# Designing a minibinder against a Nitrospina FMN-binding protein

The starting design is a 63-residue minibinder that lays a short strand alongside a strand of its target, an FMN-binding protein from Nitrospina. All structures and binding outcomes here are computational predictions, and none comes from an assay.

Target sequence: MLKKYFLAALLVLFSTGTSMNPAWGHVTPNVRLHTIREVVRQLLPTGKLFVKEVTLTPQQKARLQALDNWDTRTDHFKFYISRDENNRLQRVVTTMIEFTPHGFLVMAVALDANGKIQEAMLTDIQSEPLTWVDPVLKSAFIQEFQGKDSSMSLTLEPKWIKSFTGISQSFALSIANSVKKSAQLFDVVFK

Starting design: MSLSRREITPDSTFEEVLEYFRERDPEIYEDLKERLEESENGEKPFDFYIDLILRGGRYRRRR

Co-folded model of the target and the binder:
């Protein structure tokens, strides 16, 4: 219980940071690890590709607000979608900004038509945190989310937490929460 | 380079892109408006979306 509130409190504390900086090229430099075309090529390798914008209904927003790991300040989301040749949903990619004590990061998470996590990519970070995120990126912990959905505990095993120190550990926890939020958002929007 | 003039970015919504063209290029504005109304399931072809985001400023500067 307290671990949930700690993670939620961490996200809430930093969600007010640079989230309202919509124009690229302002004074807050970003390290782009992958362009959106690279992300889509990697996470949606087949099918017909689409973009979907969703403004949450009051009911959808209330479902997310009931969760202790959401900041609930945004209700507008953009999804990248693939559909097969019979126009059936194949994959959905979420993109989500996660704020940490040491800067923000952006995760792209691919889910199948049933909301099962398939793959996740870190796409953007603030320049200073890269050296602390690198150990997390080179590890295989993100792969342990594969096949899981929002009905499961999406927490890191202690071995992964222990393998990261200080700021790297903070980033790993934030990445895990971003993956969890993506699965929860899928349930609210697509189920 | 300053983007205080509301340049189109990857974070722009479809409505923000539409408003960007209203005064800058009425021909693109009408085409975009029509295409946005035609979408199925609220979904737009990815290539259409990316072309619009990536060339929004170039369309504006063409005049």

Backbone hydrogen bonds join the binder's Lys44 and Phe46 to the target's Val51 and Leu49. The binder's Phe46 and Phe14 supply nonpolar packing, Glu43 forms a salt bridge with target Arg83, and Pro10, Ser12 and Tyr49 hydrogen-bond to target Lys78. Each step alters the parent sequence, meaning the best design so far, and is compared with it.

## Step 1. Positions 4 and 45

Under glycine in place of Ser4 and tryptophan in place of Pro45, binding to the target is predicted to be far worse. No reliable bound arrangement emerges. Ser4, in a loop, has no lasting target contact, while Pro45, in the binder's strand, only grazes the target's Leu49 and Phe50. Replacing a rigid proline with a bulky ring may disturb the strand, but the two substitutions cannot be separated. The parent sequence stays.

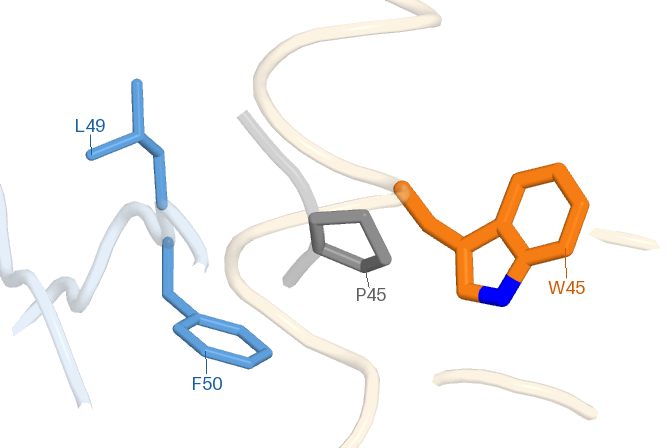
Tryptophan in place of Pro45, overlaid on the parent's pose near target Leu49 and Phe50, with the old side chain gray, the new one orange and target residues blue. Throughout, dashed lines are the polar contacts of just the one model drawn; some don't hold up in repeat predictions, and the text doesn't count them.

## Step 2. Positions 44 and 52

The variant with leucine in place of Lys44 and alanine in place of Leu52 is expected to bind the target far better. Strand position 44 keeps its backbone bond to target Val51, and position 52, in helix 3, has no steady target contact either way.

The binder shifts, however. Its Gly42 gains a backbone bond to target Glu53, Glu43 a salt bridge to Lys52, and Phe46 packing against Arg37, while Tyr49 stops packing on Lys78. Removing a positive charge may help near this lysine- and arginine-rich surface, though neither substitution can be credited alone. Both enter the parent sequence.

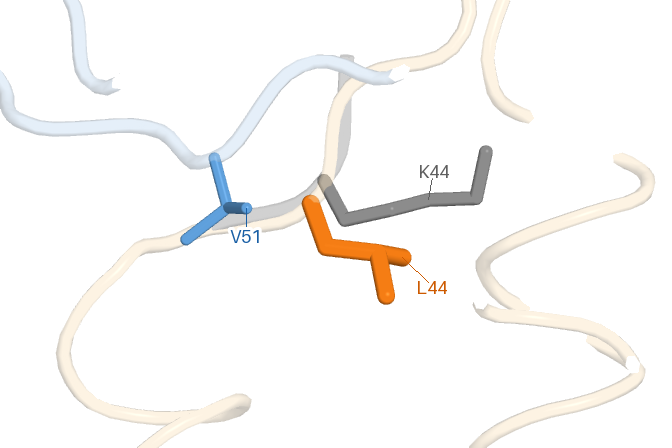
Leucine in place of Lys44, with target Val51.

## Step 3. Position 20

In the variant with phenylalanine in place of Tyr20, the predicted interaction with the target is strengthened. Neither residue at this helix 1 position makes steady contact with the target, and a salt bridge from binder Asp47 to target Arg37 disappears, so the contacts do not explain the gain. Losing the hydroxyl may suit the binder's own packing. Phe20 is carried forward.

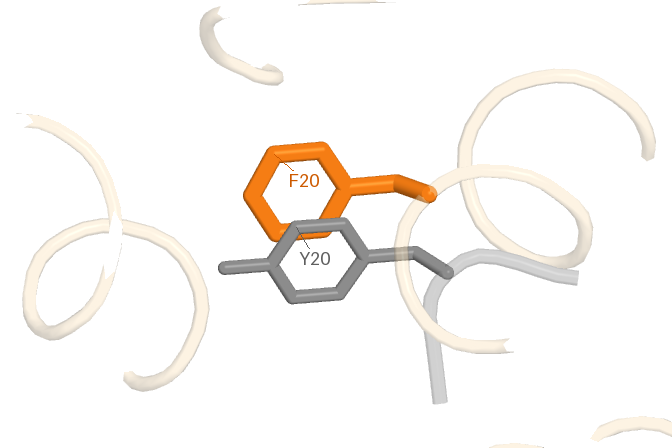
Phenylalanine in place of Tyr20, with no target residue near enough to draw.

## Step 4. Positions 43 and 54

With methionine in place of Glu43 and asparagine in place of Leu54, predicted binding is essentially unaffected. Glu43 packs against the target's Phe50, Lys52 and Ile81 and forms salt bridges with Lys52 and Arg83. Methionine gives up the bridges and Ile81 but packs against Phe50, Lys52 and Arg83. In helix 3, position 54 loses a faint contact with target Arg37, while Asp47 regains its bridge to that residue. Gains and losses may cancel. The parent sequence stands.

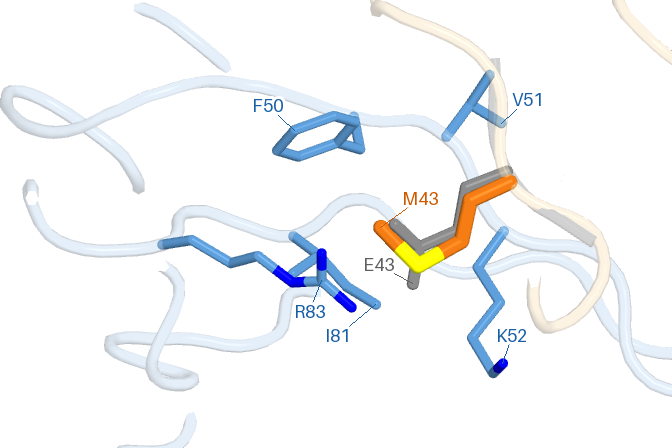
Methionine in place of Glu43, with target Phe50, Val51, Lys52, Ile81 and Arg83.

## Step 5. Positions 12 and 41

The variant with arginine in place of Ser12 and tyrosine in place of Asn41 is predicted to bind far worse. These loop positions keep their backbone bonds to target Lys78 and Lys52, respectively. Tyr41 adds packing on target Arg83, as does Phe14 on Lys52. Yet the binder shifts and loses the contacts that Gly42, Glu43 and Phe46 gained in step 2. Arginine near Lys78 could bring crowding or charge repulsion, though either substitution may be responsible. Neither is kept.

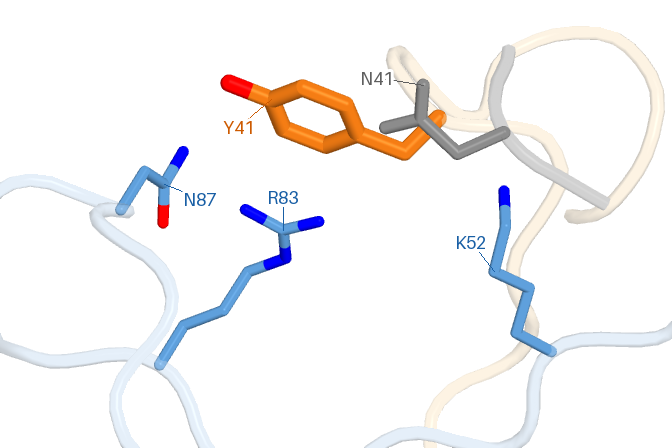
Tyrosine in place of Asn41, with target Lys52, Arg83 and Asn87.

## Step 6. Position 46

In the variant with methionine in place of Phe46, the modelled interaction is weakened. From helix 3, phenylalanine packs against the target's Ile36, Arg37, Val40, Leu49, Phe50, Val51 and Tyr80. Methionine keeps the backbone bond to Leu49 and most of this packing, but loses Ile36 and Arg37 as the binder moves. A flexible chain probably fills this largely nonpolar pocket less well than a broad ring. Phe46 stays.

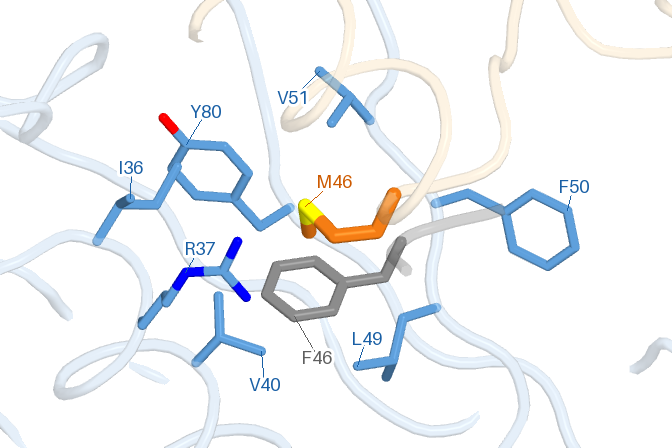
Methionine in place of Phe46, among target Ile36, Arg37, Val40, Leu49, Phe50, Val51 and Tyr80.

## Step 7. Position 5

Under methionine in place of Arg5, computed binding is about the same. Neither side chain at this loop position holds a contact with the target, so the charge appears to matter little here. The parent sequence is retained.

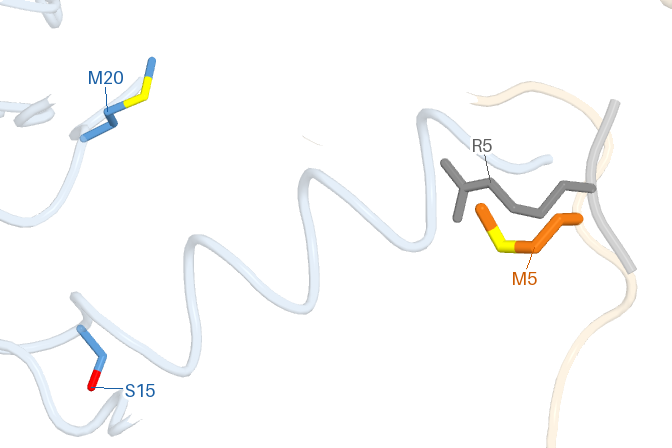
Methionine in place of Arg5, with target Ser15 and Met20.

## Step 8. Position 44

The variant with valine in place of Leu44 is expected to bind about equally well. Valine, which suits strands, preserves the backbone bond to target Val51. The binder's Gly42 loses its bond to target Glu53, while Phe14 gains packing on Lys52 and Asp47 bridges to Arg37. These changes seem to balance, and Leu44 stays.

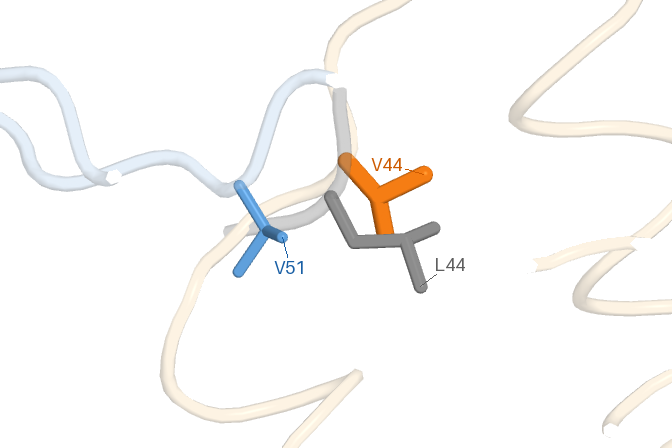
Valine in place of Leu44, with target Val51.

## Step 9. Position 14

In the variant with arginine in place of Phe14, the predicted interaction is greatly weakened. Phe14, in helix 1, packs against the target's Val51 and Glu53 and bonds to Glu53 through its backbone. Arginine retains the Glu53 contacts and adds a salt bridge there, but leaves Val51. The binder shifts, and Phe46 loses target Arg37. The new charge pair apparently cannot repay the lost nonpolar packing. Phe14 is retained.

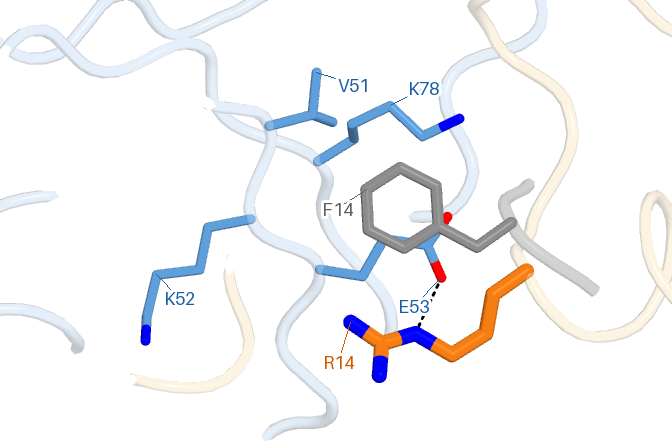
Arginine in place of Phe14, with target Val51, Lys52, Glu53 and Lys78.

## Step 10. Position 43

Under tyrosine in place of Glu43, binding is predicted to be worse. Like methionine in step 4, tyrosine packs on the target's Phe50, Lys52 and Arg83 while giving up Ile81 and the salt bridges. Here the binder's Phe46 also loses target Ile36. Since the methionine variant held level, lost charge may not be the whole cause, and the stiff ring may fit less easily. Glu43 stays.

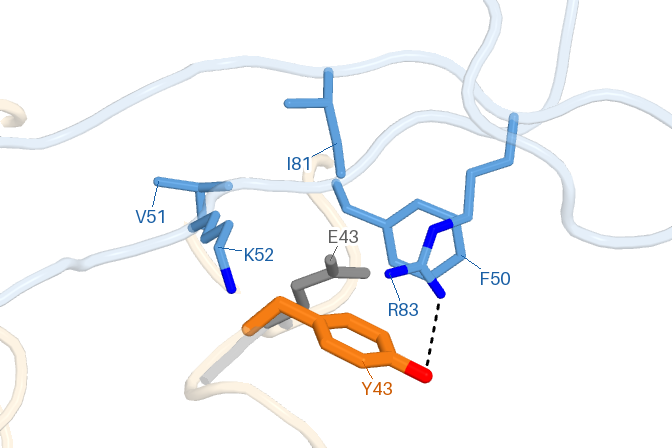
Tyrosine in place of Glu43, with target Phe50, Val51, Lys52, Ile81 and Arg83.

## Step 11. Position 41

The variant with valine in place of Asn41 binds about equally well in the prediction. This loop residue bonds to target Lys52 through its backbone, which valine does too, so the asparagine amide seems dispensable. The parent sequence is unchanged.

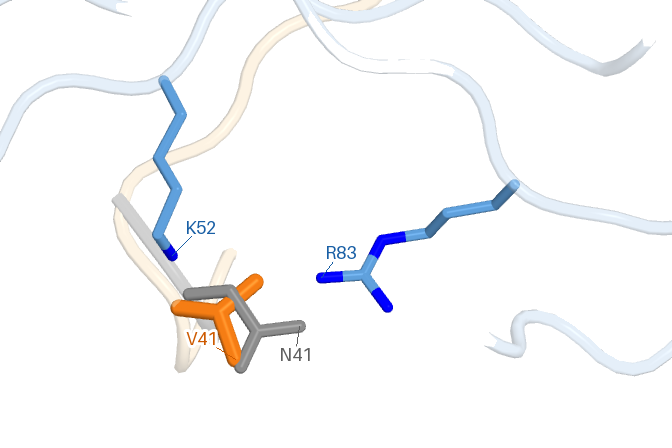
Valine in place of Asn41, with target Lys52 and Arg83.

## Step 12. Position 49

In the variant with isoleucine in place of Tyr49, the computed interaction is strengthened. Tyrosine, in helix 3, packs on target Val51 and hydrogen-bonds to Lys78. Isoleucine keeps only the packing. A compact nonpolar side chain may fit better against Val51, and a bond to a flexible lysine may be worth little. Ile49 joins the parent sequence.

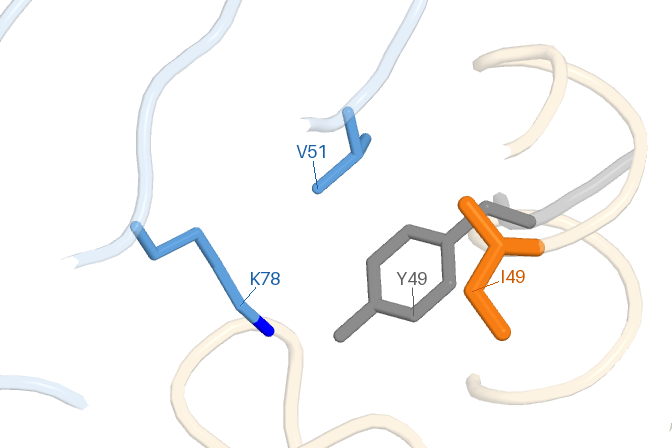
Isoleucine in place of Tyr49, with target Val51 and Lys78.

## Step 13. Position 12

Under tyrosine in place of Ser12, predicted binding is far worse. The loop's backbone bond to target Lys78 survives, but the binder changes position. The contacts give no clear cause. Both large residues tried here accompany a steep decline, suggesting limited room, although only tyrosine is tested alone. Ser12 stays.

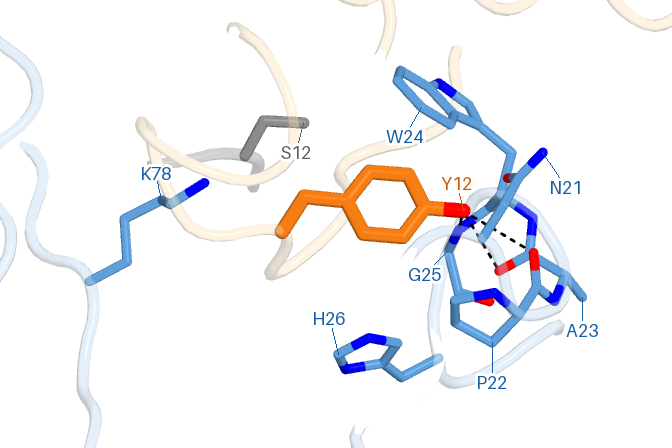
Tyrosine in place of Ser12, with the target's Asn21 to His26 segment and Lys78.

## Step 14. Position 46

The variant with leucine in place of Phe46 is expected to bind worse. Like methionine, leucine keeps the backbone bond to target Leu49 but fails to reach Ile36 and Arg37. The binder shifts, losing the Gly42 bond to target Glu53, the Glu43 bridge to Lys52 and the Ile49 packing on Val51. Hydrophobicity alone seems insufficient without the ring's reach. Phe46 is retained.

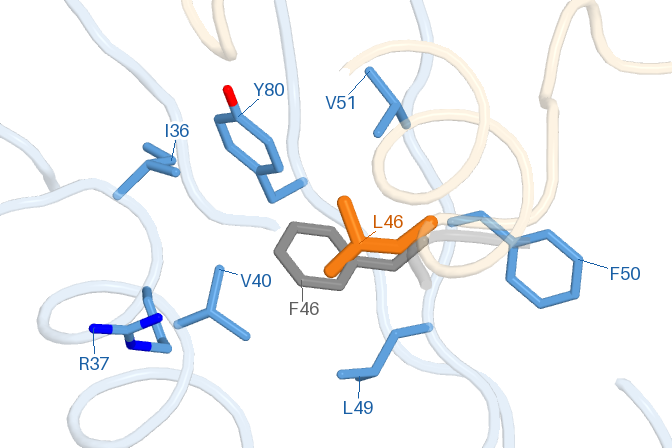
Leucine in place of Phe46, among target Ile36, Arg37, Val40, Leu49, Phe50, Val51 and Tyr80.

## Step 15. Position 44

In the variant with phenylalanine in place of Leu44, the modelled interaction is greatly weakened. The backbone bond to target Val51 persists. Binder Pro10 gains a backbone bond to target Tyr80, and Asp51 loses a salt bridge to Arg37, changes that hardly account for so large a decline. Given that leucine and valine both suit this strand position, the ring may be too bulky. Leu44 stays.

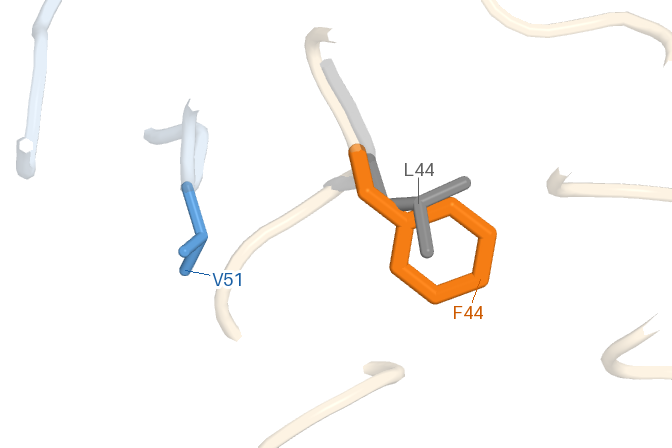
Phenylalanine in place of Leu44, with target Val51.

## What the target asks of a binder

The best design comes from step 12 and carries Phe20, Leu44, Ile49 and Ala52. It is predicted to bind far better than the starting design, with a confidently modelled interface.

Final design: MSLSRREITPDSTFEEVLEFFRERDPEIYEDLKERLEESENGELPFDFIIDAILRGGRYRRRR

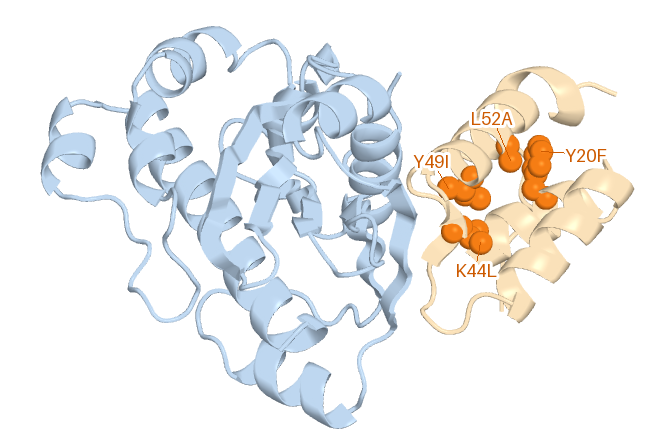
The final complex, with the target pale blue, the binder pale orange and side chains that differ from the start as orange spheres.

The predictions favor a binder that pairs its backbone with the target's strand, through Gly42, Leu44 and Phe46 to target Glu53, Val51 and Leu49. Nonpolar side chains build on this pairing: phenylalanine at 46 reaches across the pocket to target Ile36 and Arg37, while phenylalanine at 14 and isoleucine at 49 cover Val51.

Around this center, the binder's Glu43 meets target Lys52 and Arg83, and Asp47 and Asp51 meet Arg37, although methionine at 43 is tolerated alongside Asn54. The models prefer a small serine at 12, leucine or valine at 44, and phenylalanine over tyrosine at 20, away from the interface. Positions 5 and 41 show some latitude.

The predictions argue against bulky side chains at 12, phenylalanine at 44, tyrosine at 43, methionine or leucine at 46, and trading the nonpolar packing of Phe14 for a salt bridge.